Q: Which surface of the target, an adhesin from Paraburkholderia, does this 69-residue minibinder cover?

The target sequence is MYLLATLGYVPDNATLANSGRDDRLPIPEQVTADNGLEVKSNSKHTPGMDGNRSNAGTEPRNSLDLFNSSVPGGEGVRYAIDSNGNINRFFSDGNGVYHWSGATGDSSAPLNVSKIPIDVKRALGFKGK

The starting binder is QPIYEGVDLEKLSDEEIEELIRRVWREEGRTYPALSDFMEYAHDKVDRSTFRRYARLDERFIRRLREQQ

The predicted pose of the binder on its target:
Amino acid sequence: MYLLATLGYVPDNATLANSGRDDRLPIPEQVTADNGLEVKSNSKHTPGMDGNRSNAGTEPRNSLDLFNSSVPGGEGVRYAIDSNGNINRFFSDGNGVYHWSGATGDSSAPLNVSKIPIDVKRALGFKGK
Amino acid sequence: QPIYEGVDLEKLSDEEIEELIRRVWREEGRTYPALSDFMEYAHDKVDRSTFRRYARLDERFIRRLREQQ
């Protein structure tokens, strides 16, 4: 069904991007993050990509930085807090590779704050409800 | 629209959850991303104890798929 001006800059020329990689994705190829976990963007969250879903939320350009600072939320989920105070969720697939899967401040598909565990909110210093 | 939208996911039995997972797999193209999409949706809709049931049953379903390959 239905991830370029960043600190993690990747080359924007078509030749470098076209080696199975697309500059529009915040994390165009699977990488081992600073926390030792595997992560890549899911194209459903990036406008303009094949398979993008307009109601799935938009992955931020700094999603790798957020993932590096993420904390575990149990059941294959990790959370990070961004500079706007929004909680971002990362979800693992069946092969142990995470991808960004929503944020509380997302305009099209905001995460439900009440469903985020209280221990996660405390660990992240979340100031909302 | 995915088949799980509008379903009251908190009220499903384990058997109903297993059948829904099977339907997602079958009807969303038989891909692991389709199952992950469903689990992401459920995670936002149900409480933690209910989500643990979904996660457990999803993991079991995936294991069975891999054993058939």

A: It covers a patch of strands around the target's Phe91, along with the neighboring loops. The binder's second and third helices set Met39, Glu40, His43 and Phe51 against that aromatic ring, while the target's Lys44, Arg53, Arg89 and Glu75 offer charged partners nearby. All structures and changes in binding here are predictions, not measurements.

Q: Do glutamine in place of the binder's Glu28, aspartate in place of Val46 and serine in place of Arg52 reduce affinity?

A: Yes, predicted affinity falls, and no reliable complex emerges. Arg52 has a salt bridge to target Glu75 that serine cannot make, whereas the two loop residues have little or no target contact. Losing the bridge may matter, but the mutations are not separated.

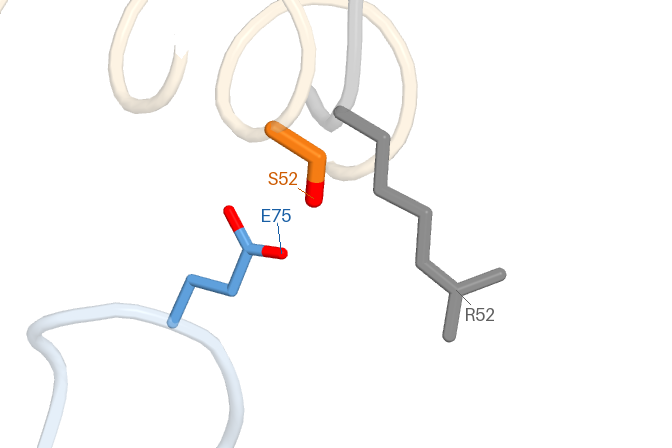
Serine (orange) in place of binder Arg52 (gray), with target Glu75 (blue). Throughout, dashed lines are the polar contacts of just the one model drawn; the description keeps to bonds found in a majority of the models.

Q: Does aspartate in place of Glu40 make the binder stick better?

A: No, predicted binding is worse, and the binder's placement becomes uncertain. Glu40, on helix 2, pairs with target Lys44, hydrogen-bonds to His99 and rests against Phe91 and Ser101. Aspartate keeps the charge but is one carbon shorter, so reach probably matters.

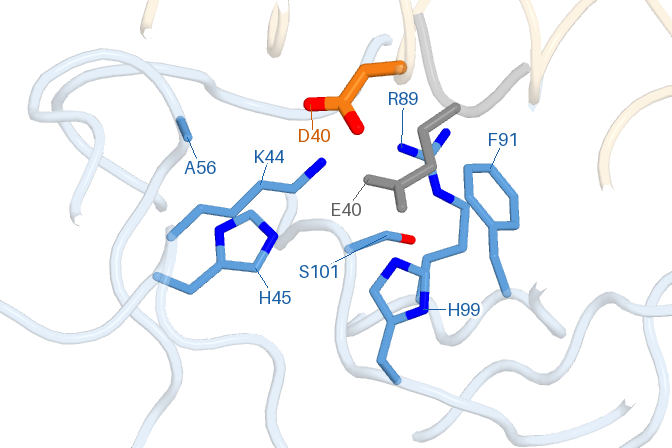
Aspartate in place of Glu40, with target Lys44, Phe91, His99 and Ser101.

Q: Give me a call on arginine in place of Ala55: keep, cut or indifferent?

A: Keep; predicted binding improves, and this mutant becomes the baseline for further mutations. Alanine, on helix 3, only rests against target Glu75. Arginine reaches the target's Phe91 and hydrogen-bonds to Ser92 and the backbones of Glu75 and Ser92. Its long arm and hydrogen-donating tip appear well suited to those backbone oxygens.

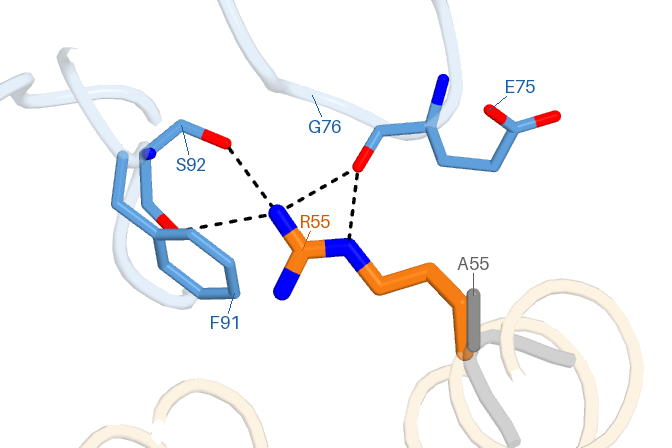
Arginine in place of Ala55, with target Glu75, Phe91 and Ser92.

Q: If the baseline acquires isoleucine in place of His43, glutamate in place of Ser49 and lysines in place of Arg52 and Arg66, which way does binding move?

A: Upward, by prediction, and all four carry forward. Position 43 trades a hydrogen bond to target Arg89 for packing against it and still meets Phe91, plausibly a good setting for a nonpolar side chain. Lys52 touches target Glu75 without the former salt bridge, Lys66 preserves hydrogen bonds to target Gly94 and Asn95, and position 49 still has no lasting contact. No single mutation can take the credit.

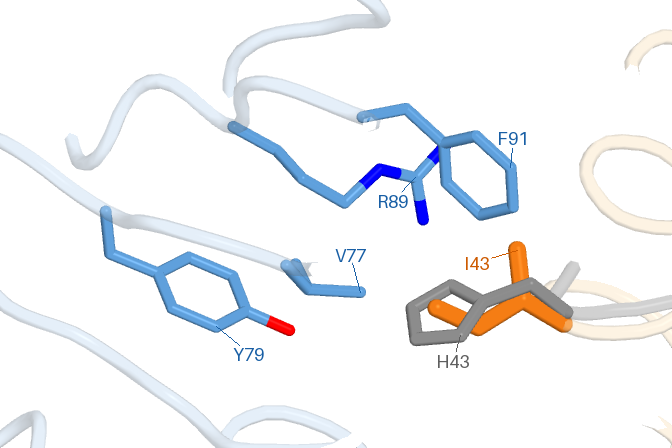
Isoleucine in place of His43, with target Val77, Arg89 and Phe91.

Q: Is affinity reduced by leucines in place of Ile43 and Arg48, arginine in place of Lys45 and serine in place of Arg55?

A: Yes, computed affinity drops sharply, with no dependable binding arrangement. Serine is probably too short for Arg55's hydrogen bonds, and leucine cannot reproduce Arg48's salt bridge to target Glu75, though any of the four may contribute.

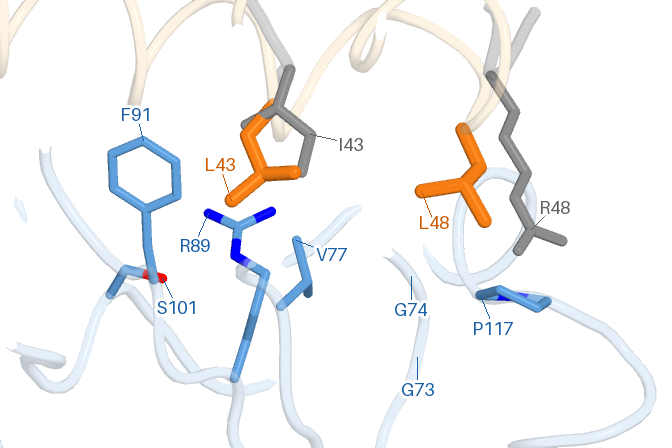
Leucines in place of Ile43 and Arg48, with target Gly73, Arg89, Phe91 and Pro117.

Q: Does phenylalanine in place of Glu40 improve binding?

A: No, predicted binding is far worse, and the binder finds no convincing position. The ring cannot replace glutamate's polar links to target Lys44 and His99, and its bulk may crowd the site.

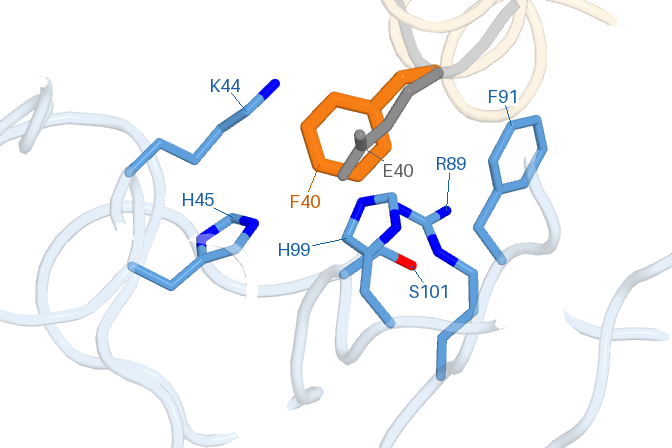
Phenylalanine in place of Glu40, with target Lys44, Phe91 and His99.

Q: Keep, cut or indifferent on leucine in place of Glu40?

A: Cut; modelled binding worsens. Leucine still lies against target Phe91 and Ser101 but loses the bonds to Lys44 and His99. Elsewhere, binder Ile62 gains contact with target Gly94, and binder Arg48 loses its bridge to target Glu75. Packing alone seems insufficient at position 40.

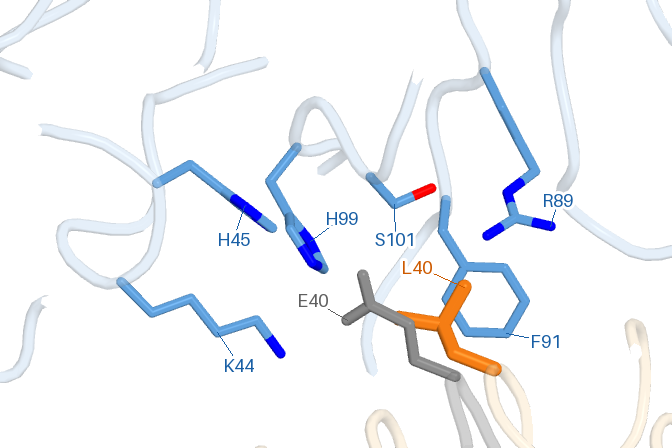
Leucine in place of Glu40, with target Lys44, Phe91, His99 and Ser101.

Q: Where would binding go with glutamate in place of the binder's Asp44?

A: Upward, the prediction says, so it joins the baseline. This helix 2 position keeps its salt bridge to target Arg89 and exchanges a backbone hydrogen bond with target Lys115 for a bond to the backbone of Asn112. The extra carbon may position the acid more comfortably.

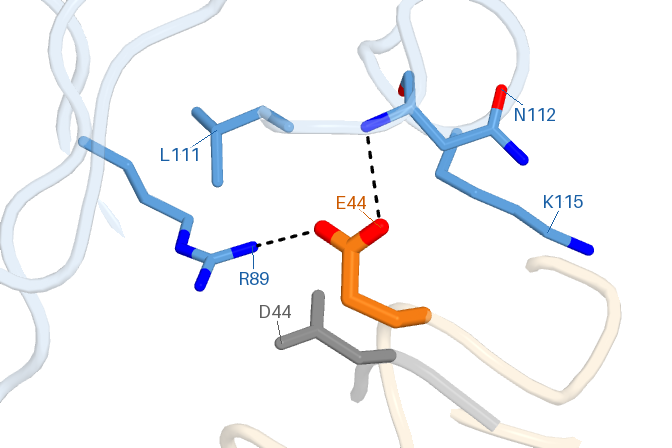
Glutamate in place of binder Asp44, with target Arg89, Asn112 and Lys115.

Q: Does tyrosine in place of Arg48 reduce affinity?

A: Yes, it is predicted to. Tyrosine retains the contacts from helix 3 to target Pro117 and the Gly73 backbone, but not the salt bridge arginine now makes with target Asp119. Binder Phe51 shifts from target Glu75 to Val77, and binder Arg56 pairs with Glu75, apparently without making up the loss.

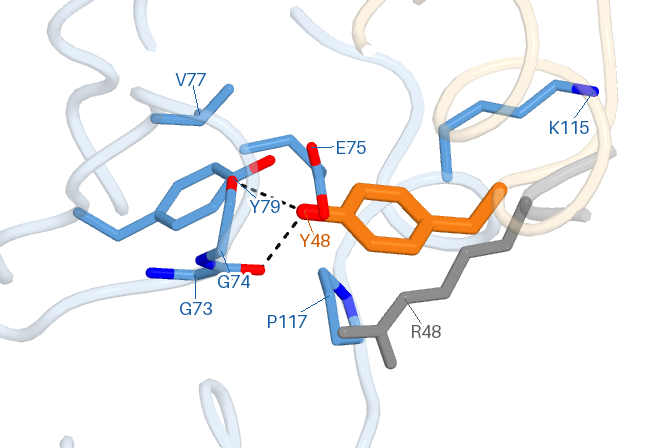
Tyrosine in place of Arg48, with target Gly73, Glu75 and Pro117.

Q: Does the binder stick better with asparagine in place of Gly6, arginine in place of Met39 and tyrosine in place of Phe51?

A: No, expected binding is much worse, with no trustworthy complex. Gly6 sits in a loop without steady target contact, but Met39 and Phe51 both press against target Phe91. Added charge or polarity around that ring may be costly, although the effects cannot be separated.

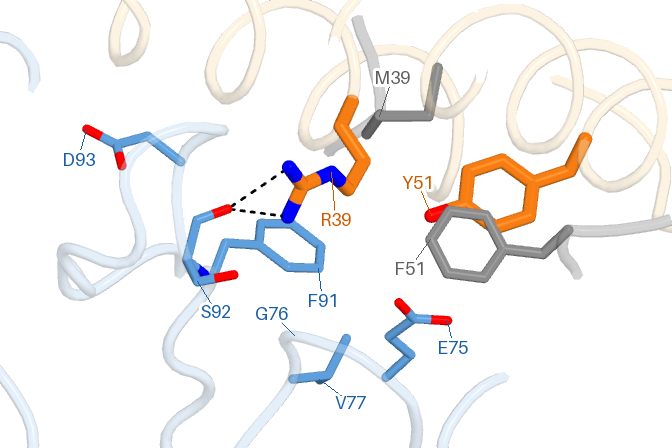
Arginine in place of Met39 and tyrosine in place of Phe51, with target Glu75 and Phe91.

Q: What is your call on arginine in place of Lys45 alone?

A: Indifferent; predicted binding is flat, and the baseline keeps lysine. Either side chain only grazes target Lys115 from helix 2, so there seems little to gain or lose.

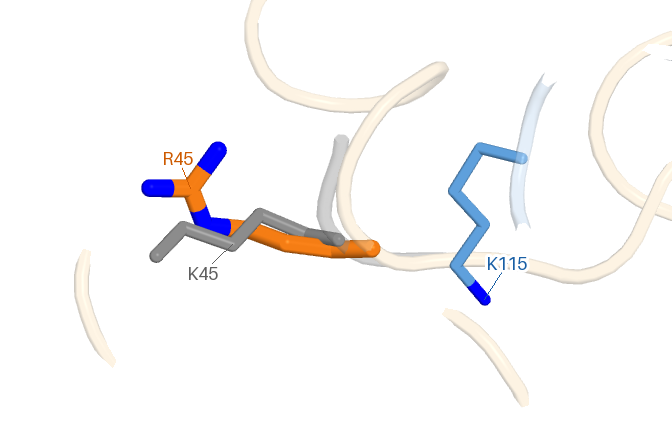
Arginine in place of Lys45, with target Lys115.

Q: Suppose the baseline takes methionine in place of Phe51. Which way does binding move?

A: Steeply downward, by prediction. Methionine keeps the contact with target Glu75 but loses Phe91. This single mutation suggests that packing between the two aromatic rings is important, and that a flexible hydrophobic chain is no substitute.

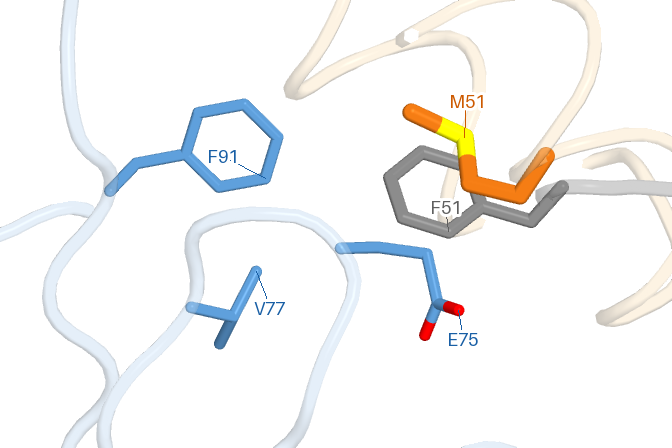
Methionine in place of Phe51, with target Glu75, Val77 and Phe91.

Q: Does affinity fall with histidines in place of Tyr32 and Lys52, arginine in place of Asp37 and lysine in place of Ile43?

A: Yes, predicted affinity falls greatly, and the binding geometry is unresolved. Asp37 pairs with target Lys44 and Arg53, which arginine would probably repel. Lysine brings charge where Ile43 meets target Val77 and Phe91. The histidines may also disturb packing against target Asn95 and Glu75, so the cause remains open.

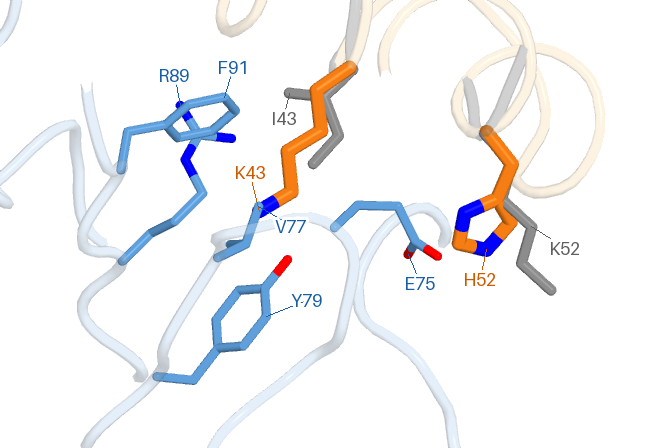
Lysine in place of Ile43 and histidine in place of Lys52, laid onto the baseline's pose, with target Glu75, Val77 and Phe91.

Q: Do glutamate in place of Pro33, arginine in place of Lys45 and glutamine in place of Arg48 help the binder stick?

A: Yes, predicted binding improves, and this mutant is the new baseline. Glu33 forms a salt bridge to target Arg53 where proline has no stable contact. Gln48 stays against target Pro117 while giving up Gly73 and Asp119, and Arg45 merely brushes target Lys115. Binder Phe51 also gains target Val77, and binder Arg56 bridges to target Glu75. Which change drives the gain is unclear.

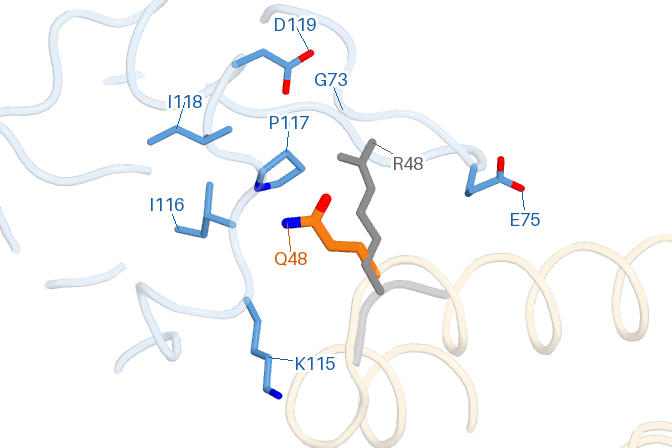
Glutamine in place of Arg48, with target Gly73, Pro117 and Asp119.

Q: Keep, cut or indifferent: glutamine in place of Glu33, leucines in place of Met39 and Glu40, and asparagine in place of Glu44?

A: Cut; computed binding worsens severely, with no credible placement. The mutant removes the acids that pair with target Arg53, Lys44 and Arg89, and alters a contact with Phe91. Lost charge pairing is a likely reason, and leucine at 40 is already unfavorable alone.

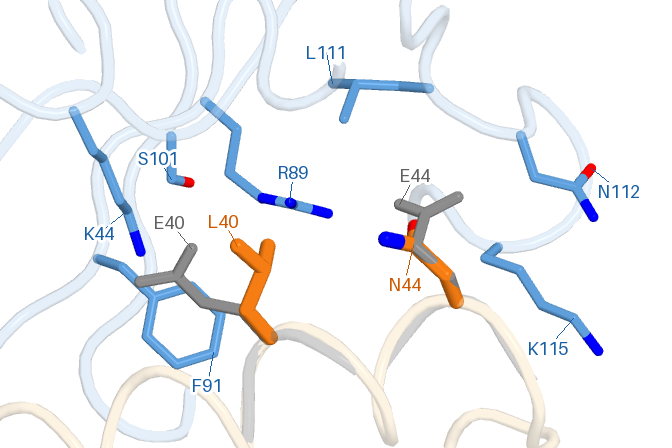
Leucine in place of Glu40 and asparagine in place of Glu44, laid onto the baseline's pose, with target Lys44, Arg89 and Phe91.

Q: In which direction would leucine in place of Arg55 send binding?

A: Far downward, according to the prediction. Arginine's packing against target Phe91 and hydrogen bonds to Glu75, Gly76 and Ser92 disappear, and leucine only skims Glu75 and Val77. The binder's Glu33, Met39 and Ile43 lose contacts too, suggesting that Arg55 helps seat the neighboring helix.

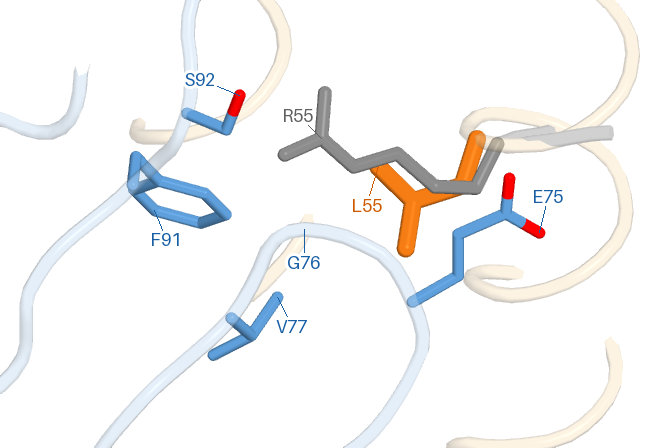
Leucine in place of Arg55, with target Glu75, Gly76, Phe91 and Ser92.

Q: Does leucine in place of Glu33 reduce affinity?

A: No, predicted affinity stays about the same, and Glu33 remains. Leucine loses the salt bridge to target Arg53 and hardly reaches target Asn42. That bridge therefore seems dispensable, and the earlier gain may owe more to Gln48 or to removing proline from helix 2.

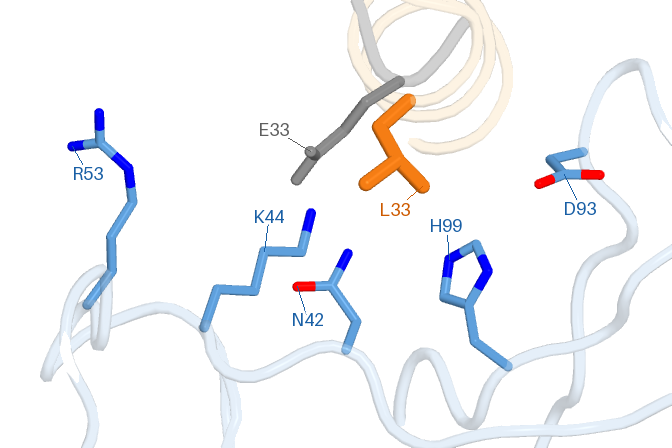
Leucine in place of Glu33, with target Asn42 and Arg53.

Q: Does tyrosine in place of Gln48 give a better grip?

A: No, modelled binding is worse. Tyrosine keeps the contact with target Pro117 and adds hydrogen bonds to the backbones of Gly73 and Gly74, but binder Glu33 loses target Arg53 and binder Phe51 loses target Glu75. That last loss accompanies tyrosine at 48 both times, so the ring may nudge the binder into a poorer fit.

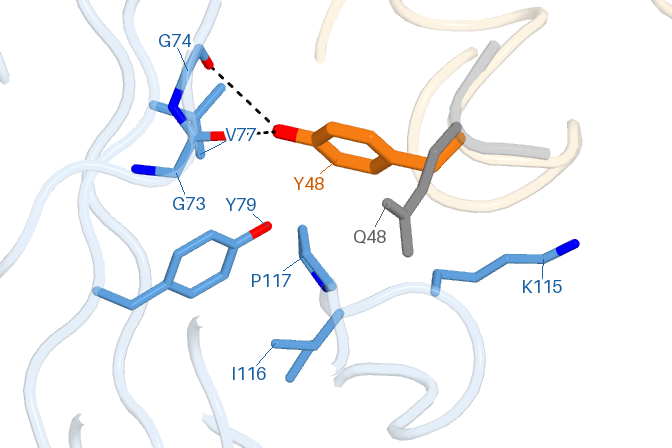
Tyrosine in place of Gln48, with target Gly73, Gly74 and Pro117.

Q: What is the call on serine in place of Pro2, tyrosine in place of Phe51 and alanine in place of Arg55?

A: Cut; predicted binding worsens. Alanine touches only target Glu75, forfeiting arginine's hydrogen bonds, which is a plausible but unisolated cause. Tyr51 holds target Val77 and Phe91 but leaves Glu75, and loop position 2 makes no steady contact either way. Binder Ile43 also loses its packing against target Arg89, and binder Lys52 and Arg56 lose their links to Glu75.

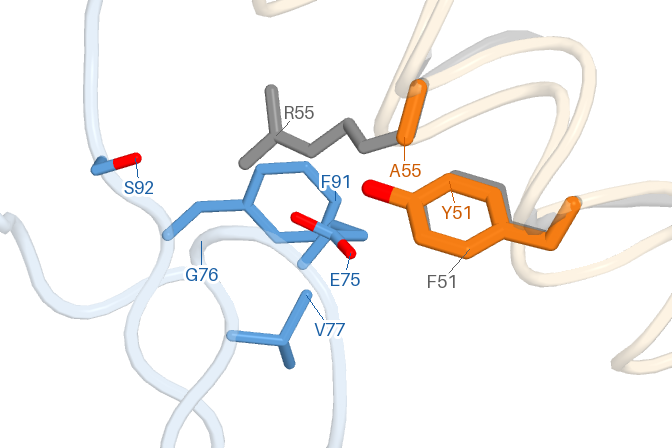
Alanine in place of Arg55 and tyrosine in place of Phe51, with target Glu75, Val77, Phe91 and Ser92.

Q: Which design comes out best overall?

A: The baseline carrying Glu33, Ile43, Glu44, Arg45, Gln48, Glu49, Lys52, Arg55 and Lys66, which is predicted to bind far better than the start, with a confidently modelled interface.

Its sequence is QPIYEGVDLEKLSDEEIEELIRRVWREEGRTYEALSDFMEYAIERVDQETFKRYRRLDERFIRRLKEQQ

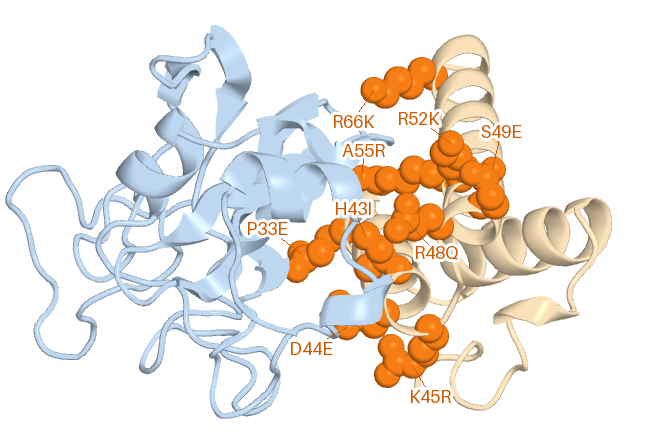
The final complex, with the target pale blue, the binder pale orange and side chains that differ from the start as orange spheres.

Q: What does this target want from a binder?

A: The predictions favor nonpolar packing around target Phe91, supplied by the binder's Met39, Ile43 and especially the aromatic Phe51. They favor arginine at binder position 55, bonding to the target backbone, and full-length glutamates at 40 and 44, facing target Lys44 and Arg89 respectively. Binder Asp37 adds charge pairing, though its contribution is never isolated, while positions 33 and 45 tolerate the single swaps tried.

They disfavor shortening Glu40 or making it hydrophobic, methionine at 51, removing Arg55, and tyrosine at 48. Less certainly, since the evidence comes from combined mutations, they also disfavor positive charge at binder positions 37, 39 and 43.